Designing a nanobody against a Salimicrobium flagellar operon protein

A lysine on one of the target's helices stands out at this site: the starting nanobody meets it with a salt bridge, a hydrogen bond to its backbone and a leucine laid against it. The target is a flagellar operon protein from Salimicrobium, and the binder is a 125-residue nanobody.

Target sequence: MEPKIHRSYHPMPLDVNRERSKPKETDRSFQEVLGQQLTLSKHARQRLEERNIEIPSEQWNKIGEKLTEAKRKGVRDSLVLTKEAVLVVNTNSNTVVTAMDKQSANSRLFTNIDGTIIM

Starting nanobody: QVQLVETGGGLVQTGGSLRLSCKASGRTSSLNAVGWFRQAPGKERDFVAKIIWSIDITTYADSVKGRFTISRDNASNMVYLLMNNLKPEDTAVYYCAAPSSSLINLYDPDDYDYWGQGTQVTVSS

The two are predicted to dock like this:
């Protein structure tokens, strides 16, 4: 079969979906890997898994600490750049809204972002 | 520890184009991002655009989106601001700036620790 269409990245609209804003009791173990009450949206988890991006637990903890500081500075939506990934994180809900590898983020214009965190 | 120097300002007519350059020197390996701000007489410094030093990720103020393009050349330690379709309200002193911190509120000049001397851009009718 001929290859159909390769997905090319387009600028992602920042969709403020609040995920599961509150962890449930049974979902606590699902969330504990992030340490600082960070929540991965379903889409962000899928993207990380699809691209085999692993972020260590201690780095999730540091991201959470930086998001607390970013919130104090009035940042609402931040890019977070790690070694392998670019994350979009909402500081009010502490939710990772989406994720992509660095190659996919290159040459991208991001809208509705008022902060940047470089790990 | 980082020095920034802007060049390329000048007088241009409405609808014209101009390219600003920012040369970074010193401990440039520690740069995280470079941005442009502008300040009109009697006004505060306003965010224009920013680019991440290590990867081509850009952000623009709404007032310049679609007209201005920020780019970088790390081999020469340069950042450029290409300004097209200039308007009289773009008249300002333009500064390049860089933070020392890895956490930045993009629109807050107080999060940027290194500043160039500024270059005047004047757009005449």
């Amino acid at each position: 079969m001929e290859p159909k269409i390769h997905r090319s990245y387009h600028p992602m609209p920042l969709d403020v979906n609040r995920e599961r804003s509150k962890p449930k009791e049974t979902d606590r173990s699902f969330q504990e890997v992030l340490g600082q009450q960070l929540t991965l949206s379903k889409h962000a988890r899928q993207r990380l898994e699809e691209r085999n991006i692993e972020i260590p637990s201690e780095q999730w903890n540091k991201i959470g600490e930086k998001l607390t500081e970013a919130k104090r500075k009035g940042v609402r939506d931040s890019l977070v750049l790690t070694k392998e990934a670019v994350l979009v994180v909402n500081t009010n809900s502490n939710t990772v809204v989406t994720a992509m590898d660095k190659q996919s983020a290159n040459s991208r214009l991001f809208t509705n972002i008022d902060g940047t965190i470089i790990m | 520890q980082v020095q920034l120097v802007e060049t390329g300002g000048g007088l241009v007519q409405t609808g014209g184009s101009l390219r600003l350059s920012c040369k970074a020197s010193g401990r440039t390996s520690s740069l995280n991002a470079v941005g442009w701000f502008r300040q009109a007489p009697g006004k505060e410094r306003d965010f224009v655009a920013k680019i991440i030093w290590s990867i081509d990720i850009t952000t623009y103020a709404d007032s310049v989106k679609g007209r201005f393009t920020i780019s970088r050349d790390n081999a020469s330690n340069m950042v450029y601001l290409l300004m097209n379709n200039l308007k009289p309200e773009d008249t300002a002193v333009y500064y390049c700036a860089a933070p020392s911190s890895s956490l930045i509120n993009l629109y807050d000049p107080d999060d940027y620790d290194y500043w160039g001397q500024g270059t005047q851009v004047t757009v005449s009718s």

Residues are numbered sequentially along each chain, with no antibody numbering scheme. All structures and outcomes here come from computer prediction, and none has been measured.

That lysine is the target's Lys73. The nanobody's CDR3 loop lies beside it and pairs, backbone to backbone, with the target's stretch from Asp114 to Ile118. CDR2 follows the target's loop from Asn106 to Phe110 and reaches the hydrophobic residues nearby. Every swap below is in the nanobody, and each variant is built on and compared with the incumbent, the best design so far.

Variant 1. First comes Ile55Val, in CDR2, and the predicted call is that it enhances binding. Isoleucine rests against the target's Lys102, Ala105 and Asn106. The shorter valine gives up that packing and makes a backbone hydrogen bond with the target's Ser107. The binder's Thr59 gains contact with the target's Ile113, while its Asp56 loses backbone bonds to the target's Asn106, Ser107 and Arg108. This mixed exchange does not clearly explain the gain. The Val55 design becomes the incumbent.

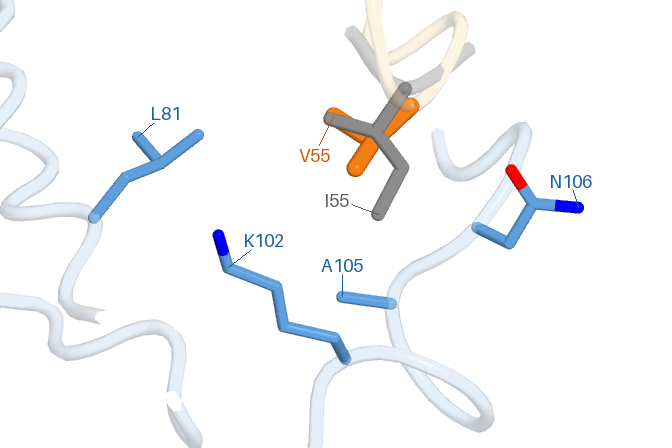
Ile55Val near the target's Leu81, Lys102, Ala105 and Asn106, with the old side chain in gray, the new one in orange and target residues in blue. In every panel, a dashed line is a polar contact in that particular model; the text counts only contacts that most of the models share.

Variant 2. The swap here is Asn105Lys, in CDR3, and predicted binding worsens sharply. Both side chains hydrogen-bond to the backbone of the target's Lys73 and touch its Val75, and the longer lysine also lies along Lys73. Elsewhere some contacts form and others lapse, including that of the binder's Leu106 with the target's Gly115. Adding positive charge beside a target lysine could be costly in this setting, but the contacts alone do not account for so large a drop. The incumbent stays.

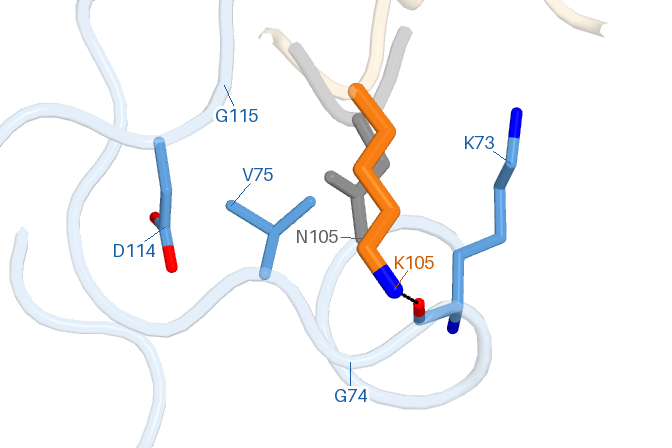
Asn105Lys beside the target's Lys73, Gly74 and Val75.

Variant 3. Next to the incumbent, the variant with Val55Ile, Asn105Lys and Leu106Asp is predicted to bind better. Ile55 returns to the target's Lys102 and Asn106, and the binder's Asp56 recovers its backbone bonds. Lys105 makes the same contacts as in variant 2. At binder position 106, leucine lies across the target's Ile113 to Thr116; aspartate covers less, but keeps the backbone bond to Asp114 and adds a hydrogen bond to Thr116. The effect of Lys105 seems to depend on its company, perhaps because Asp106 offsets its charge, though the return of Ile55 may also matter. This design takes over as the incumbent.

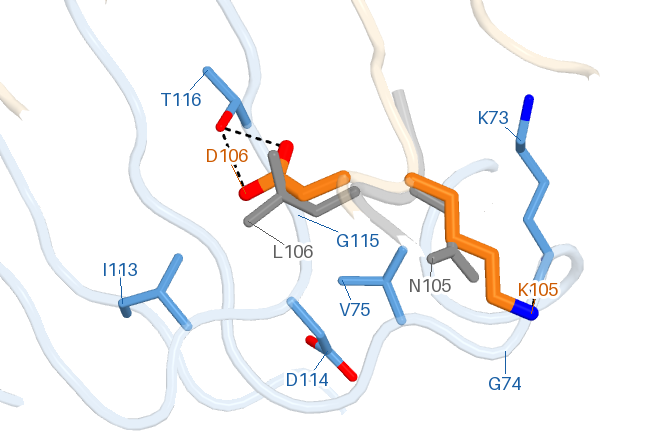
Leu106Asp and Asn105Lys with the target's Lys73, Val75 and Ile113 through Thr116.

Variant 4. Predicted affinity after Thr58Pro and Thr59Asn, both in CDR2, is improved. Thr58 makes backbone hydrogen bonds with the target's Arg108 and Phe110. Proline, which has no backbone NH to donate, only grazes Arg108 and Leu109. At position 59, threonine's contact with the target's Phe110 gives way to a hydrogen bond from asparagine to the backbone of Ile113. The binder's Ile52 and Ile55 also reach the target's Thr116 and Leu81, respectively. A stiffer loop or the new bond may outweigh the lost pairing, but neither swap is tested alone. Both are carried forward in the new incumbent.

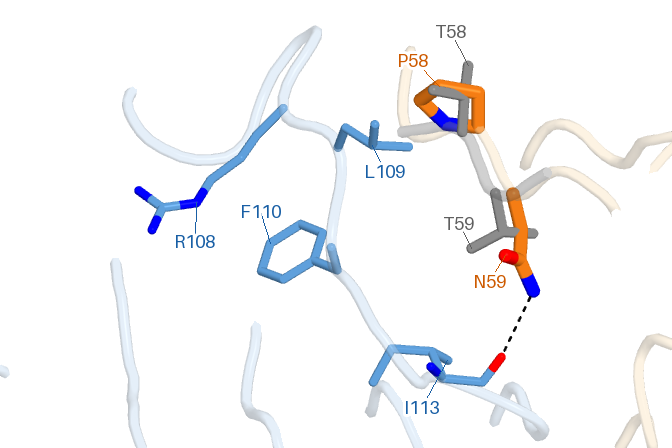
Thr58Pro and Thr59Asn along the target's Arg108, Leu109, Phe110 and Ile113.

Variant 5. The predicted outcome for Ile55Arg, Ile104His and Lys105Asn, against the incumbent, is a large loss. No reliable binding arrangement emerges, so there are no new contacts to read. In the incumbent, Ile55 touches the target's Leu81, Lys102 and Asn106, Ile104 pairs with and leans on its Thr116, and Lys105 meets its Lys73 and Val75. Arginine may be a poor match for a spot between a leucine and a lysine, but any of the swaps could be responsible. None is kept.

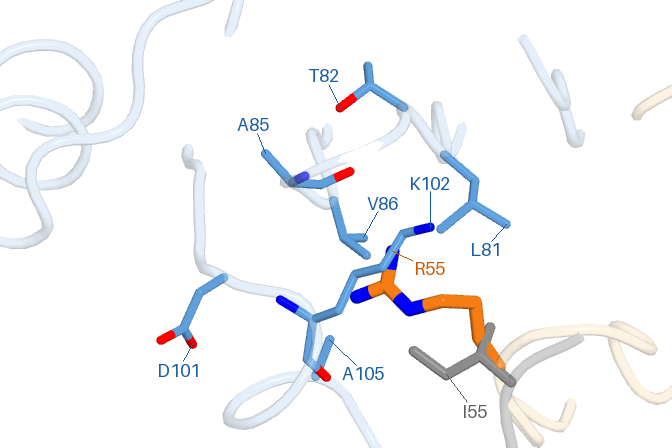
Ile55Arg near the target's Leu81, Val86, Lys102 and Ala105, with the variant laid onto the earlier design's pose.

Variant 6. With Asn32Gly in CDR1 and Leu103Gly in CDR3, the modelled interaction suffers. Asn32 rests on the target's Ile118, which glycine hardly reaches. Leu103 nestles among the target's Glu69, Ala70, Lys73 and Ile117, between helix and strand, whereas glycine offers only a backbone hydrogen bond to Lys73. The binder's Ser102 also loses part of its hold on Ile118. Lost packing is the likely cost, though the two swaps cannot be separated. The incumbent stands.

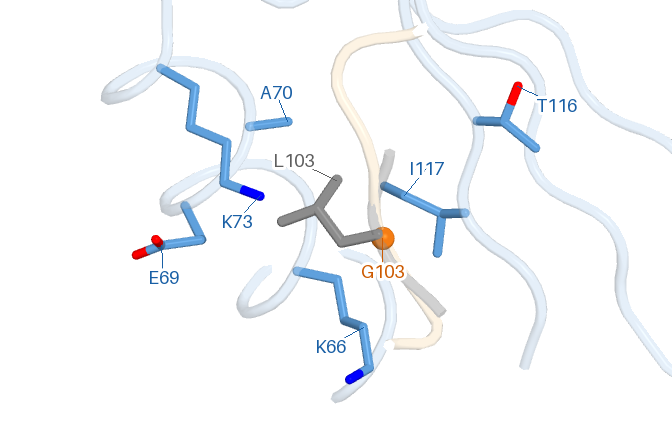
Leu103Gly among the target's Glu69, Ala70, Lys73 and Ile117.

Variant 7. Now for Ser102His and Ile104Asn, both in CDR3, where the predicted call is greatly reduced binding. Ser102 pairs with the target's Ile118 and adds a side-chain hydrogen bond to its backbone, while Ile104 pairs with Thr116. Neither replacement keeps a stable contact with the target, and the nanobody shifts position, with its Leu103 leaving the target's Lys73. The original residues probably help hold CDR3 in register along the strand. Both swaps are dropped.

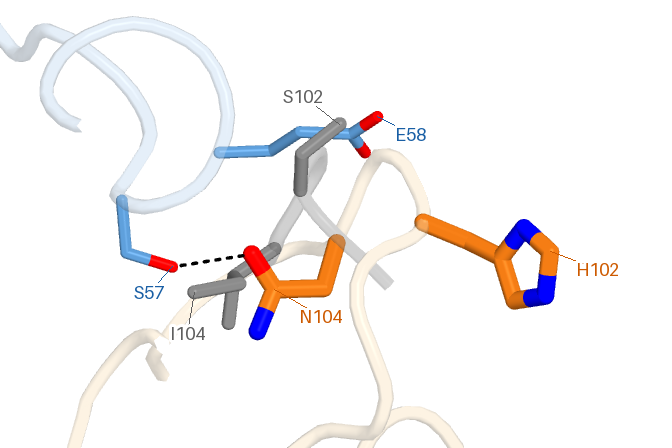
Ser102His and Ile104Asn with the target's Ser57 and Glu58, the old binder laid onto the new pose.

Variant 8. This time the swaps are Asp106Tyr and Asp111Asn, in CDR3, and predicted binding worsens greatly. Tyrosine spreads over the target's Ile113 to Gly115 and bonds to the Ile113 backbone, but lacks aspartate's bonds to Asp114 and Thr116. Asn111, being uncharged, cannot keep the salt bridge to the target's Lys73 and scarcely contacts it. Removing two negative charges near that lysine and the binder's own Lys105 plausibly hurts, as might the ring's bulk. The incumbent is unchanged.

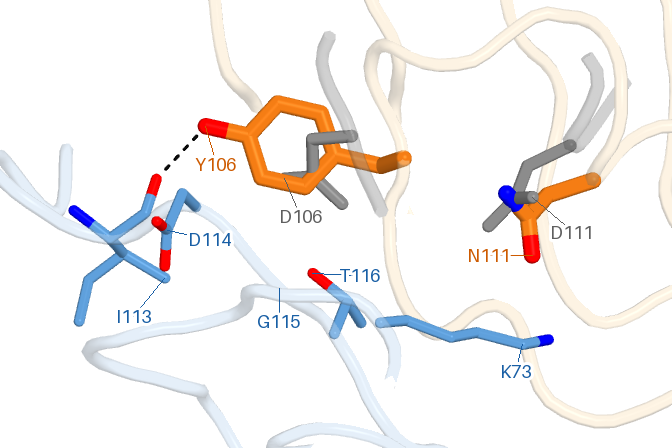
Asp106Tyr and Asp111Asn with the target's Lys73 and Ile113 through Thr116.

Variant 9. Next to the incumbent, the variant with Ile57Leu in CDR2 and Ile104Val in CDR3 is predicted to bind far worse. Ile57 sits in a hydrophobic cluster of the target's Leu79, Val86, Ala105 and Phe110. Leucine keeps most of it but trades Ala105 for Arg108. Val104 retains the backbone bond with the target's Thr116 but loses the packing against it, as does the binder's Ile52. The drop is large for such mild swaps, suggesting that exact shape matters at one or both positions. Neither is kept.

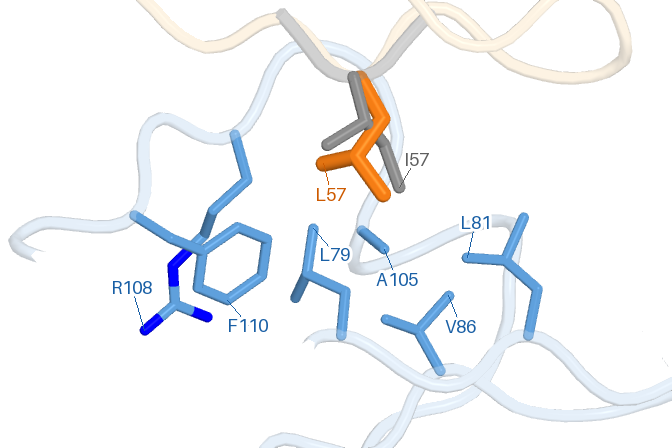
Ile57Leu among the target's Leu79, Val86, Ala105, Arg108 and Phe110.

Variant 10. Predicted affinity after Asp56Gly in CDR2 and Asp106Thr in CDR3 is essentially unchanged. Glycine gives up aspartate's hydrogen bonds to the target's Asn106 and Ser107, although the binder's Ile55 picks up a backbone bond with Ser107. Thr106 keeps the backbone pairing with the target's Asp114 but loses Gly115 and Thr116. Unless the effects cancel, neither aspartate is essential, which weakens the idea that Lys105 needs a negative charge right next door. The incumbent stays.

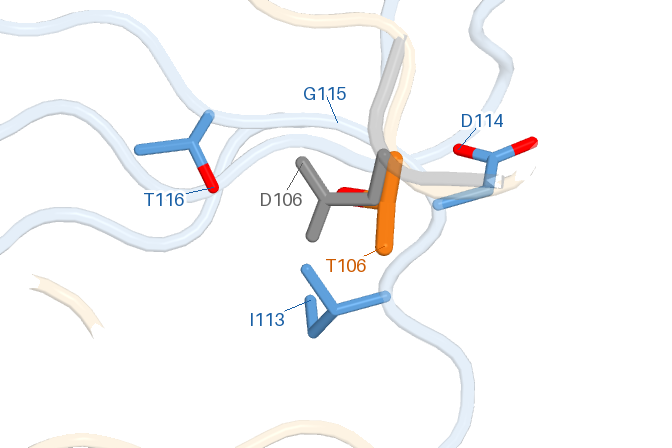
Asp106Thr beside the target's Ile113, Asp114, Gly115 and Thr116.

Variant 11. The computed outcome for Ile52Thr and Ile57Phe in CDR2, together with Leu103Gln in CDR3, is a large loss. Position 52 moves from the target's Thr116 to its Leu81. Phe57 still touches the target's Leu79 and Phe110 but misses Val86 and Ala105. Gln103 meets the target's Lys66 and Glu69 and makes a backbone bond to Lys73, yet leaves Ala70 and Ile117. Two nonpolar patches appear less well filled, one by a rigid ring and one by a polar amide, though no single swap can be blamed. All three are discarded.

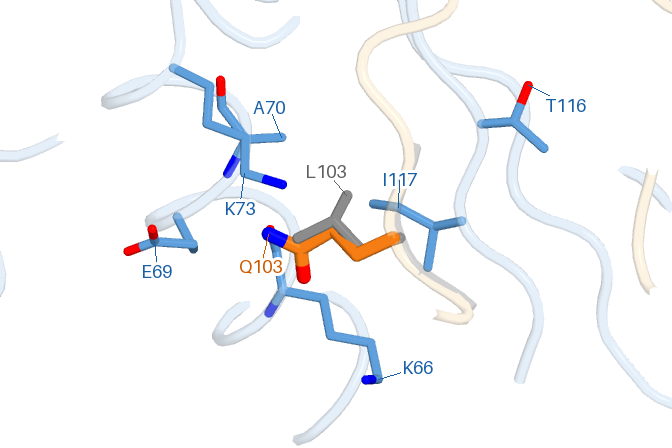
Leu103Gln among the target's Lys66, Glu69, Ala70, Lys73 and Ile117, with the old binder laid onto the new pose.

Variant 12. With Ile57Gly, Pro58Thr and Asp106His, the predicted interaction suffers badly. Glycine vacates the cluster around the target's Leu79, Val86 and Phe110. Thr58 restores backbone bonds with the target's Arg108 and Phe110, and His106 adds bonds to the target's backbone at Ile113, Gly115 and Thr116. Meanwhile the binder's Lys50 and Ile52 both lose the target's Thr116. One reading is that extra hydrogen bonds cannot pay for an emptied hydrophobic patch. The incumbent holds.

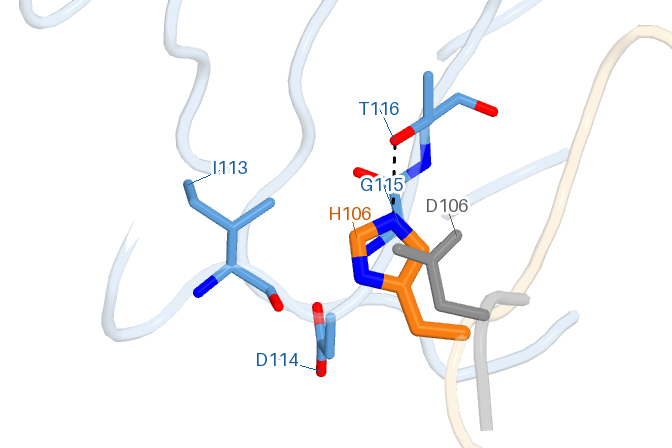
Asp106His against the target's Ile113 through Thr116.

Variant 13. For Ser102Phe, Asp106Thr and Tyr107Asp, all in CDR3, the predicted call is reduced binding. Phe102 keeps the backbone pairing and packing with the target's Ile118 but has no hydroxyl for serine's extra bond. Thr106 stays paired with the target's Asp114. Tyr107 lies against that same aspartate, whereas Asp107 finds no lasting contact, perhaps because like charges repel. Since Thr106 is tolerated in variant 10, suspicion falls mainly on the other two swaps. None is carried forward.

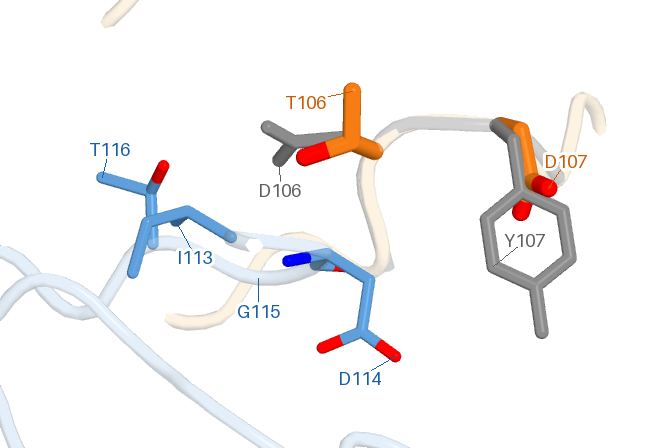
Asp106Thr and Tyr107Asp near the target's Ile113, Asp114, Gly115 and Thr116.

Variant 14. Here the swaps are Ile52Leu, Pro58Thr and Lys105Asn, and modelled binding worsens steeply. Leu52 loses isoleucine's packing against the target's Thr116 and only brushes nearby residues. Thr58 does not recover its backbone bonds this time. Asn105 still bonds to the backbone of the target's Lys73 and touches Val75, but no longer lies along Lys73. Both Thr58 and Asn105 appear in earlier incumbents, so the cause may be Leu52 or the combination; the modest contact changes do not settle it. The incumbent remains.

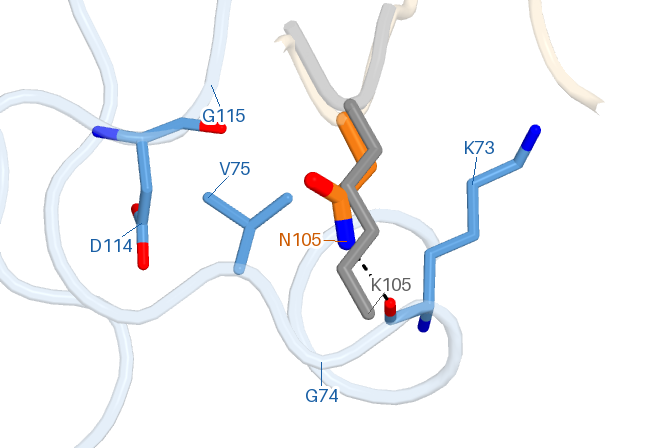
Lys105Asn beside the target's Lys73, Gly74 and Val75.

Variant 15. Next to the incumbent, the Lys105Met variant is predicted to bind far worse, and no trustworthy complex emerges. Methionine has similar reach to lysine but lacks the charged amine that hydrogen-bonds to the backbone of the target's Lys73. Asparagine can also make that bond, so this single swap suggests that the position needs a hydrogen-bond donor. Lysine is retained.

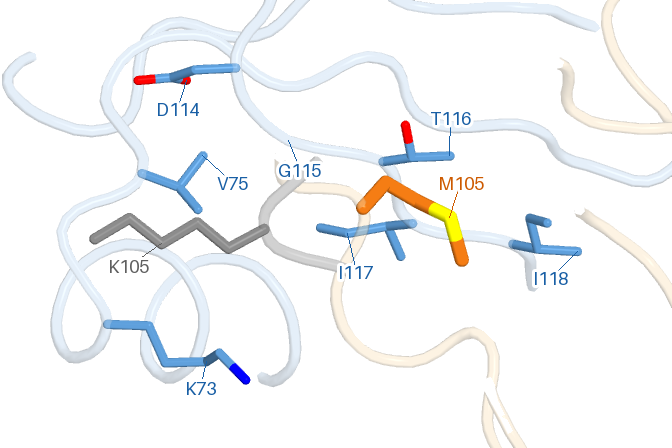
Lys105Met near the target's Lys73, Val75 and Asp114 through Ile118, with the variant laid onto the earlier design's pose.

The best design overall is variant 4, which differs from the start by Thr58Pro, Thr59Asn, Asn105Lys and Leu106Asp. It is predicted to bind far better than the starting nanobody, and its interface is modelled with confidence.

Final nanobody: QVQLVETGGGLVQTGGSLRLSCKASGRTSSLNAVGWFRQAPGKERDFVAKIIWSIDIPNYADSVKGRFTISRDNASNMVYLLMNNLKPEDTAVYYCAAPSSSLIKDYDPDDYDYWGQGTQVTVSS

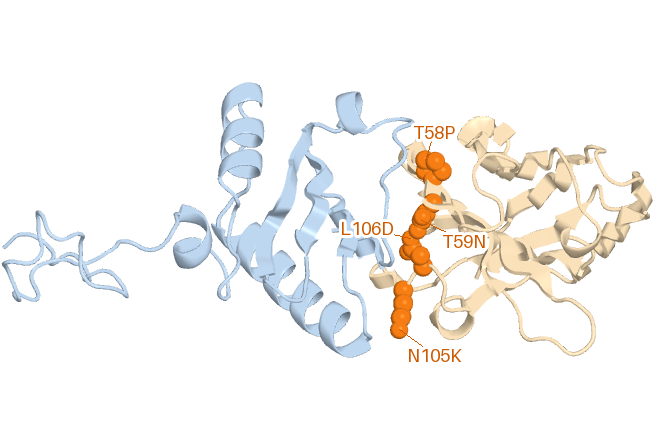
The whole final complex, with the target in pale blue, the binder in pale orange and the side chains that differ from the start as orange spheres.

So what does this target want? The predictions favor a CDR3 that pairs with the target's backbone at Ile118, Thr116 and Asp114, using a small hydroxyl side chain at binder position 102, isoleucine at 104 and a compact polar residue, aspartate or threonine, at 106, with Tyr107 alongside. Around the target's Lys73, they favor leucine at 103 for packing, aspartate at 111 for the salt bridge and a hydrogen-bond donor at 105. Lysine serves as that donor in the final design, but fares badly alongside the binder's Val55 and Leu106.

In CDR2, the predictions favor Ile57 in the target's Leu79, Val86 and Phe110 cluster, Ile52 against its Thr116, a branched nonpolar residue at 55, and Pro58 paired with Asn59. Binder position 56 looks more forgiving. They disfavor methionine at 105 and, on the less certain evidence of combined swaps, glycine or polar residues at the hydrophobic positions, rings at 57, 102 or 106, an acid at 107 and loss of the charge at 111. Even trading an interface isoleucine for leucine deserves caution.